# Mutational analysis of a minibinder against AaxB

The target is the bacterial pyruvoyl-dependent arginine decarboxylase AaxB.

Target sequence: MVKTPTVYKLVKGFGEGNMPLNAFDKALLHAGVGDTNLVRMSSIVPPSCKEVSEIVLPKGGLIPIAYANITSDKPGDIISACIAVGIPEDPTQPGVIMEHEDHLPLAQVEATVRQMCVDAFEYRGRALREVKSLGVEHVVEKCGSVFAAAVLWYDEEN

Starting binder sequence: DMLERIKEHMISLRKEIKEDEDEMEEILKNNDPDDPDAQREYKQYQNDRNFDMDELEFDKKLWKKVLKEKLQ

Predicted starting complex, target first:
Amino acid sequence: MVKTPTVYKLVKGFGEGNMPLNAFDKALLHAGVGDTNLVRMSSIVPPSCKEVSEIVLPKGGLIPIAYANITSDKPGDIISACIAVGIPEDPTQPGVIMEHEDHLPLAQVEATVRQMCVDAFEYRGRALREVKSLGVEHVVEKCGSVFAAAVLWYDEEN
Amino acid sequence: DMLERIKEHMISLRKEIKEDEDEMEEILKNNDPDDPDAQREYKQYQNDRNFDMDELEFDKKLWKKVLKEKLQ
Repeated sequence: MVKTPTVYKLVKGFGEGNMPLNAFDKALLHAGVGDTNLVRMSSIVPPSCKEVSEIVLPKGGLIPIAYANITSDKPGDIISACIAVGIPEDPTQPGVIMEHEDHLPLAQVEATVRQMCVDAFEYRGRALREVKSLGVEHVVEKCGSVFAAAVLWYDEEN
Repeated sequence: DMLERIKEHMISLRKEIKEDEDEMEEILKNNDPDDPDAQREYKQYQNDRNFDMDELEFDKKLWKKVLKEKLQ
């Protein structure tokens, strides 16, 4: 019995660690999702799902999430991750989440993922009201990871 | 060059921090401090600014480390 989420929040983080998983773990902690279990979703925002500025996640909870992530162990490498949400004009229709990451500056990664949302609405024949995006760029020190996500959750009351 | 990549990233971060701070100031100027919609918008910009400050602090330390290594 899985409930349909009613709210979402865009989050981002970066981290450096001794190994790739350590760097990723730190990026998750920085983004505020580090002490949870992520359940990766297939890129849909439920109809009328609202963006909120804060979500309180239960520790060890199963968190529905769509995310972009890239990790590099090359000092001086540039890495970026960006999440984008396409918001429909008709609020009874679902929104679309797109993810992109690359060894490129954030401006290029963000432009690509925003275009992916535009394309997704075009081939659905669905009117797009707005694209919201959030991303992170990082210059790697030793082993770095970047993370950008749409966290889906529930209203606290009911 | 790693130093140049760090420098360019710090310049971008300083610009974004300034923009976030300007938006926070604009919200305070134009709204009742008890308005819950204004409070939420302010918090969003504050979170963005704080994230950029974290990144800027990381880059400052990295720049010094890399520069020190080049002088060795």

All structures and effects described here are computational predictions, and none has been checked by experiment.

## Phe51 to Arg

Phe51, in helix 2 of the binder, lies against the target's Lys12, Gly13, His30 and Val136. Replacing it with Arg is predicted to weaken binding greatly, and the parent sequence is kept. No reliable binding mode emerges. This parent may depend on the ring's packing, and a positive charge beside target Lys12 is probably unfavorable.

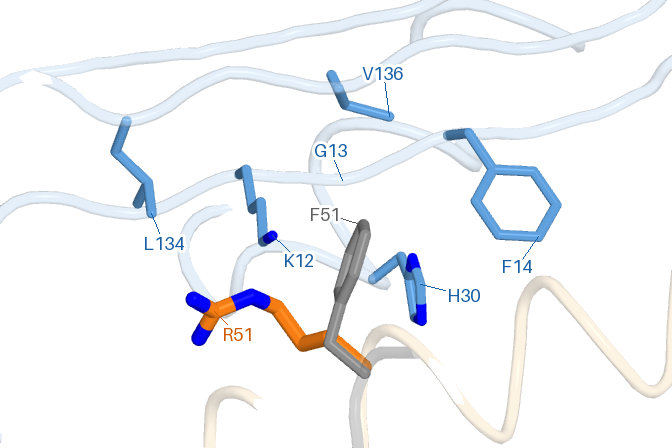
Phe51 to Arg, overlaid on the parent's pose, with the old side chain gray, the new one orange, and target residues including Lys12, His30 and Val136 blue. Here and below, any dashes link polar atoms that lie close in one sampled model; a bond that most other predictions lack is treated as absent in the text.

## Asp54 to Thr

This mutant puts Thr in place of helix 2's Asp54, which hydrogen-bonds to target His30. Predicted binding is essentially unchanged, so Asp stays. Thr only grazes target Phe14 and His30, while binder His9 gains contact with target Val139. The hydrogen bond appears dispensable.

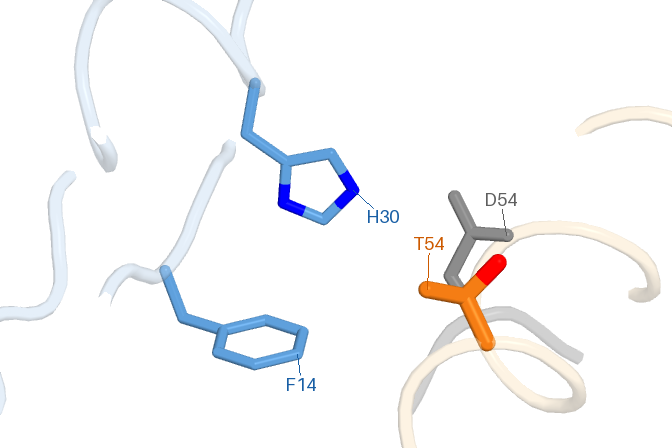
Asp54 to Thr, beside target Phe14 and His30.

## Asn47 to Val

Asn47 of helix 2 hydrogen-bonds to target Glu54. Mutation to Val is predicted to weaken binding and is not adopted. The mutant cannot be placed with confidence, plausibly because the Val side chain cannot form hydrogen bonds.

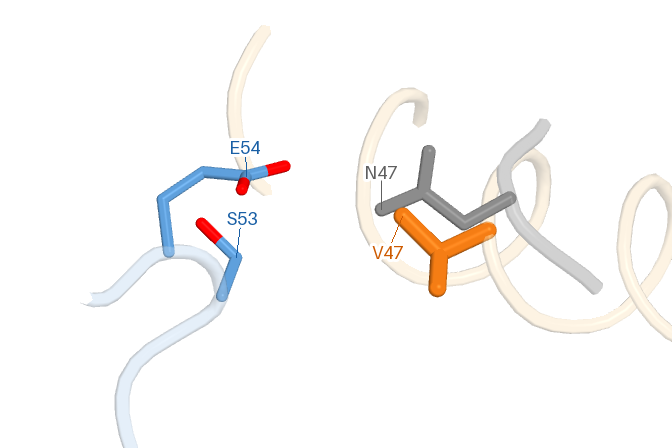
Asn47 to Val, overlaid on the parent's pose near target Ser53 and Glu54.

## Phe58 to Tyr

Farther along helix 2, Phe58 rests on target Phe14, Glu16 and His138. Changing it to Tyr makes little difference to predicted binding, and Phe is retained. Tyr still meets target Phe14 and His138 and hydrogen-bonds to Glu141. Gains and losses elsewhere may cancel: binder Gln44, for example, gains a hydrogen bond to target Glu51, while binder Asp54 loses its bond to target His30.

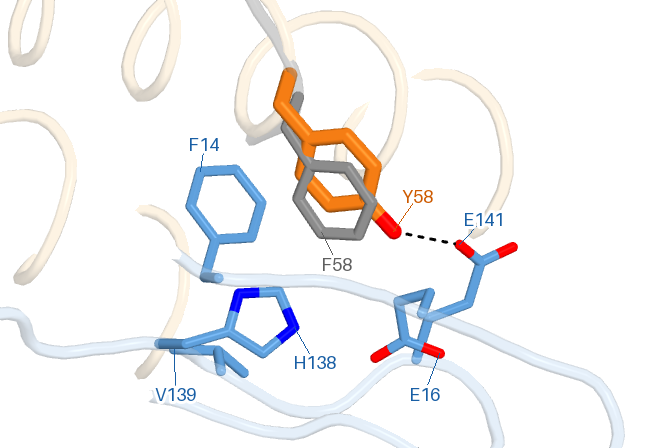
Phe58 to Tyr, with target Phe14, Glu16, His138 and Glu141.

## Glu55 to Asp

Mutation to Asp shortens Glu55, a helix 2 residue that leans on target Phe14. The model predicts much weaker binding, so the parent sequence stands. No dependable complex is obtained. Since the charge is conserved, the likely problem is lost reach or Asp's poorer fit in a helix.

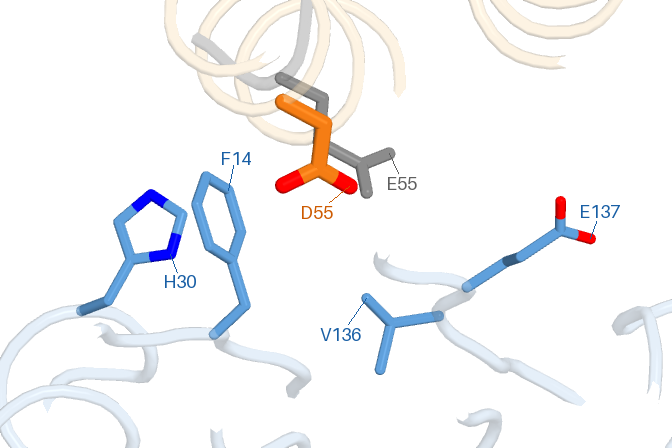
Glu55 to Asp, overlaid on the parent's pose near target Phe14, His30 and Val136.

## Phe58 to Gln

Here Gln replaces the binder's Phe58 ring, which contacts target Phe14, Glu16 and His138. Binding is predicted to weaken sharply, and the mutant is set aside. Its placement is uncertain, but the contrast with Tyr suggests that this patch prefers an aromatic ring to a flexible amide.

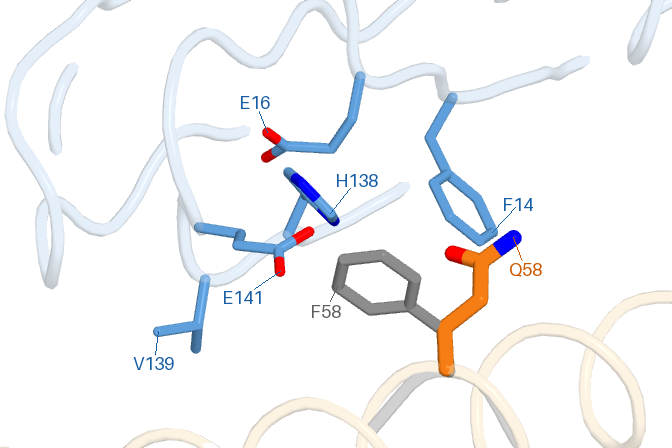
Phe58 to Gln, overlaid on the parent's pose near target Phe14, Glu16 and His138.

## Leu62 to Arg

Leu62 of helix 2 touches target Glu141. Substituting Arg is predicted to weaken binding severely, so Leu remains. Although Arg could in principle pair with that glutamate, no convincing binding mode results. Its long, charged side chain may be hard to accommodate here.

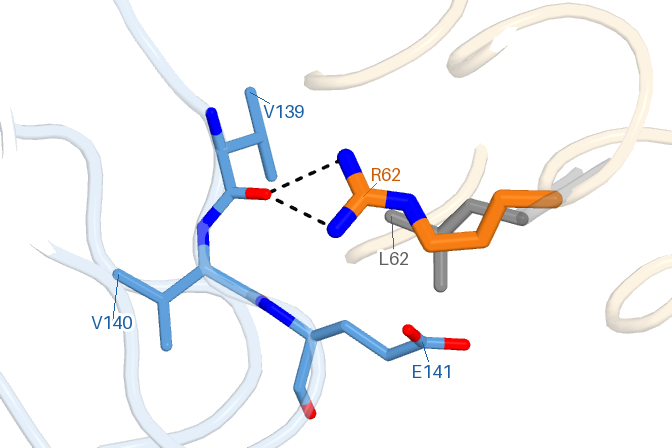
Leu62 to Arg, with target Val139, Val140 and Glu141.

## Arg40 to Glu

This mutation reverses the charge of Arg40, a helix 2 residue that only brushes target Ser53. It is predicted to strengthen binding, and Glu40 enters the parent sequence. Glu sits against target Ser53 and hydrogen-bonds to both its backbone and side chain, which probably explains the gain. Binder His9 also picks up contact with target Val139.

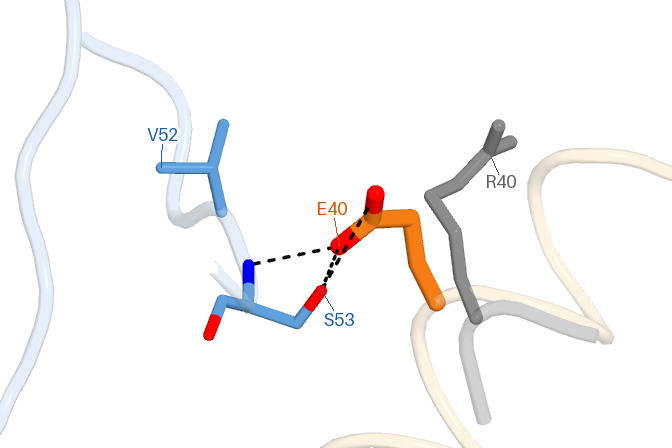
Arg40 to Glu, beside target Val52 and Ser53.

## Phe51 to Val

With Glu40 in place, Val replaces binder Phe51, which covers target Lys12, Gly13, His30 and Val136. Predicted binding weakens greatly, and Phe is kept. The mutant has no well-defined position on the target, suggesting that this parent still relies on the large ring.

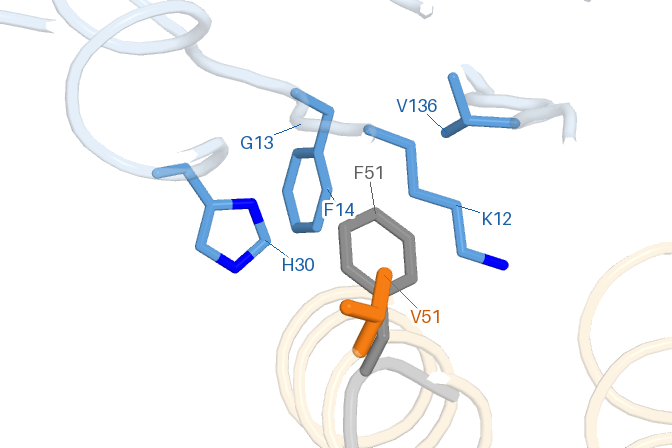
Phe51 to Val, overlaid on the parent's pose near target Lys12, His30 and Val136.

## Gln44 to Ile

Gln44, one helical turn from binder Glu40, contacts target Ser53. Exchanging it for Ile is predicted to strengthen binding, and the mutant becomes the parent sequence. Ile spreads across target Glu51, Val52 and Ser53. Its branched, nonpolar side chain probably fits this loop more snugly than the amide does.

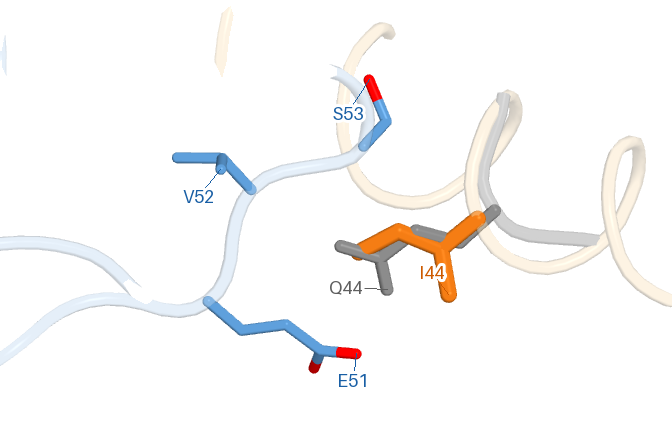
Gln44 to Ile, with target Glu51, Val52 and Ser53.

## Asn47 to Met

In the current parent, binder Asn47 hydrogen-bonds to the backbone of target Ser53. With Met in its place, binding is predicted to be far weaker, so Asn stays. No reliable complex is found. As with Val, the likely cost is the loss of a polar link to the target loop.

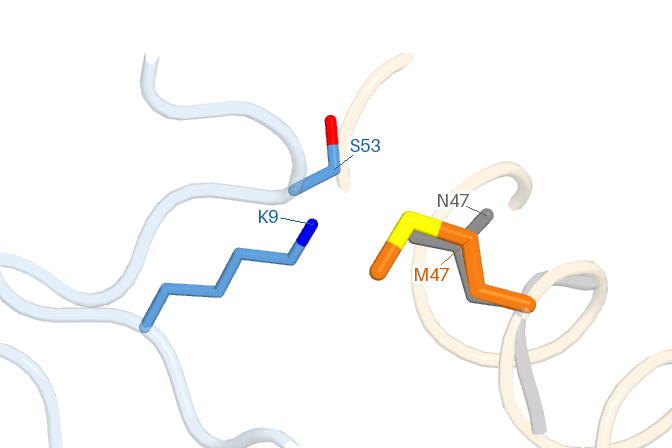
Asn47 to Met, overlaid on the parent's pose near target Lys9 and Ser53.

## Arg5 to Ile

Arg5, in binder helix 1, hydrogen-bonds to the backbone of target Gly76 and lies against that residue and Ile78. Mutation to Ile leaves predicted binding about level and is not carried forward. The new side chain contacts target Ile78 and Val139, so nonpolar packing may compensate for the missing hydrogen bond.

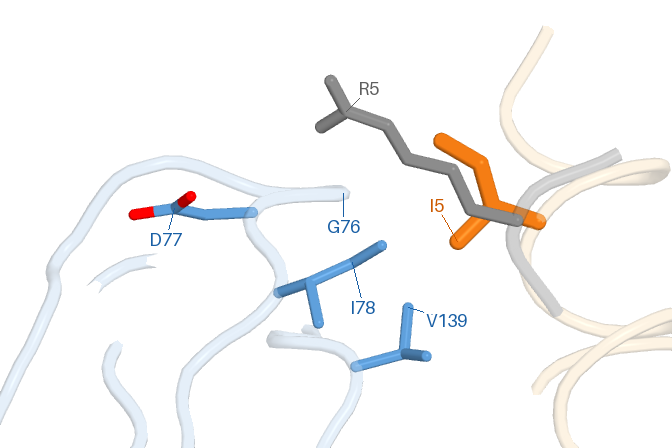
Arg5 to Ile, with target Gly76, Ile78 and Val139.

## Phe51 to Val alongside Ile44

Binder Phe51 now touches target Lys12, Gly13, Phe14, His30 and Val136, and is again changed to Val. This time the predicted effect on binding is negligible, and the parent sequence is retained. Val contacts target Lys12 and His30, while binder Asp48, Asp54 and Phe58 gain contacts with target Leu134, His30 and Glu141, respectively. The two Val mutants differ only at position 44, so Ile44 appears to anchor the binder well enough to make the ring optional.

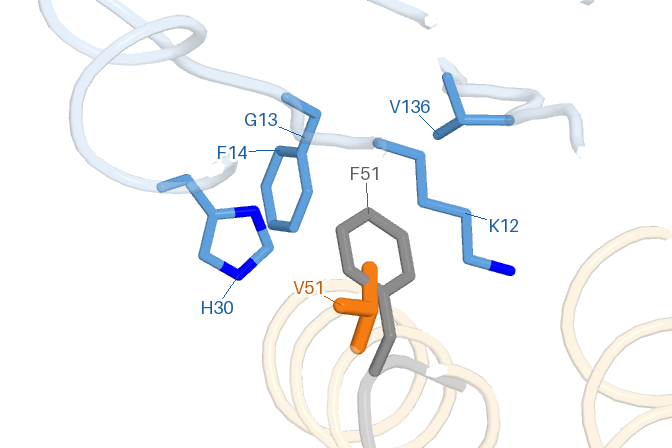
Phe51 to Val, with target Lys12, Phe14, His30 and Val136.

## Glu8 to Asn

Glu8 of helix 1 makes no persistent contact with the target. Converting it to Asn is predicted to strengthen binding, and Asn8 joins the parent sequence. Asn has no steady partner on the target either, and binder Met2 loses contact with target Pro75. The contacts do not explain this gain.

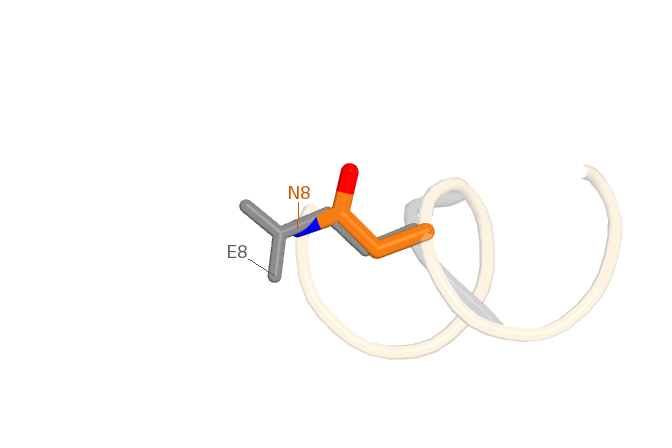
Glu8 to Asn, with no target residue near enough to draw.

## Phe58 to Leu

Leu is the next substitute for binder Phe58, which still rests on target Phe14, Glu16 and His138. A large weakening of binding is predicted, and Phe remains. The mutant cannot be positioned reliably. Taken with Tyr and Gln, this suggests that the site needs a flat aromatic face and that hydrophobicity alone is insufficient.

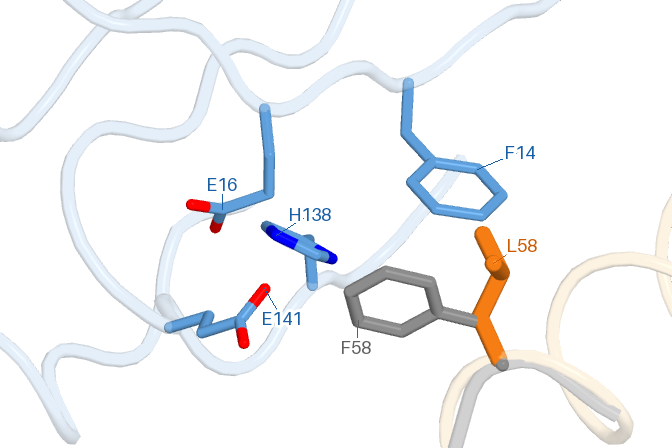
Phe58 to Leu, overlaid on the parent's pose near target Phe14, Glu16 and His138.

## Phe51 to Ser

Small, polar Ser replaces binder Phe51, whose ring meets target Lys12, Gly13, His30 and Val136. Predicted binding hardly moves, and the parent sequence stands. Ser touches only target Lys12, further evidence that the ring's wider packing is no longer needed.

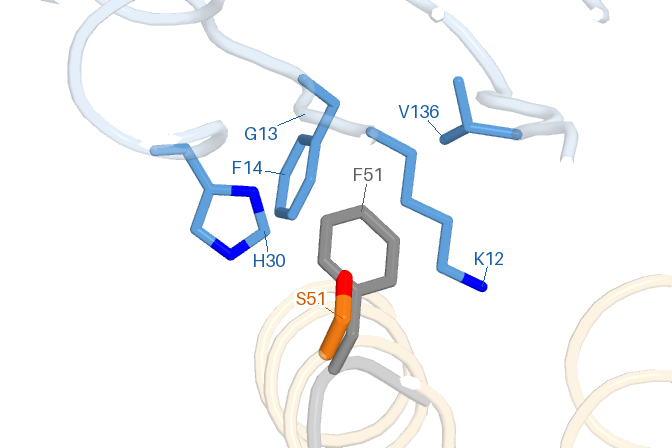
Phe51 to Ser, with target Lys12, His30 and Val136.

## Phe51 to Pro and Leu62 to His

This mutant changes two helix 2 residues. Phe51, against target Lys12, Gly13, His30 and Val136, becomes Pro, and Leu62, against target Glu141, becomes His. Together they are predicted to strengthen binding, and both are kept.

Pro51 touches only target Lys12, whereas His62 reaches target Val139 as well as Glu141. Binder Asp48 gains a backbone hydrogen bond with target Lys12, and binder Met2 and Asp54 gain packing against target Pro75 and His30, respectively. The compact His ring may fit where Arg does not, and Pro may subtly reshape the helix, but neither mutation is tested alone, so the credit cannot be divided.

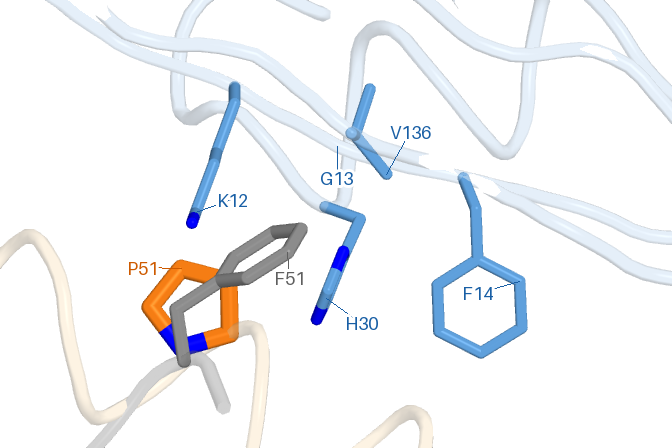
Phe51 to Pro, with target Lys12, Phe14, His30 and Val136.

## The resulting binder

The best design combines Glu8 to Asn, Arg40 to Glu, Gln44 to Ile, Phe51 to Pro and Leu62 to His. It is predicted to bind far more strongly than the starting sequence, through a confidently modelled interface.

Final binder sequence: DMLERIKNHMISLRKEIKEDEDEMEEILKNNDPDDPDAQEEYKIYQNDRNPDMDELEFDKKHWKKVLKEKLQ

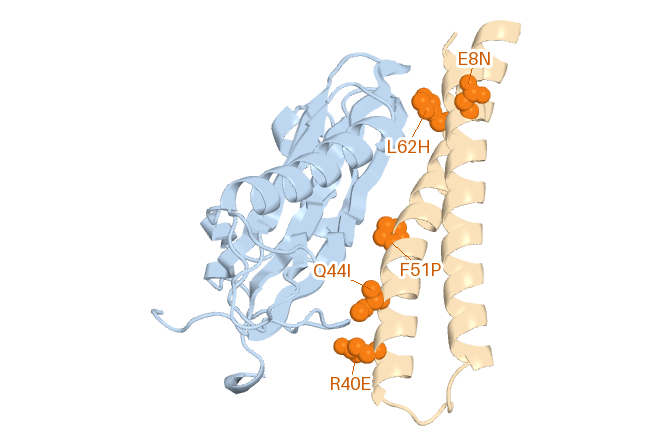
The whole final complex, with the target pale blue, the binder pale orange, and side chains that differ from the start as orange spheres.

## What the target wants from a binder

Along the target's Glu51 to Glu54 loop, the predictions favor a hydrogen-bond acceptor such as Glu at binder position 40, a branched nonpolar residue such as Ile at 44, and a hydrogen-bonding Asn at 47. Against target Phe14 and His138, they favor an aromatic ring at binder position 58 and the full length of Glu at 55.

Around these anchors, binder Asp52 and Lys65 form modelled salt bridges with target Lys12 and Glu141, respectively. Helix 1 adds packing and hydrogen bonds, from Arg5 to the backbone of target Gly76 and from His9 to that of target Glu137. Ile is tolerated at binder position 5, as is Thr at 54, and Asn is favored at 8 for unclear reasons.

Binder position 51 depends on context. Its ring appears necessary until Ile44 is present, after which smaller residues are accepted and Pro is favored in combination with His62. The predictions argue against Val or Met at 47, Asp at 55, nonaromatic residues at 58 and, at least in the starting sequence, Arg at 51 or 62.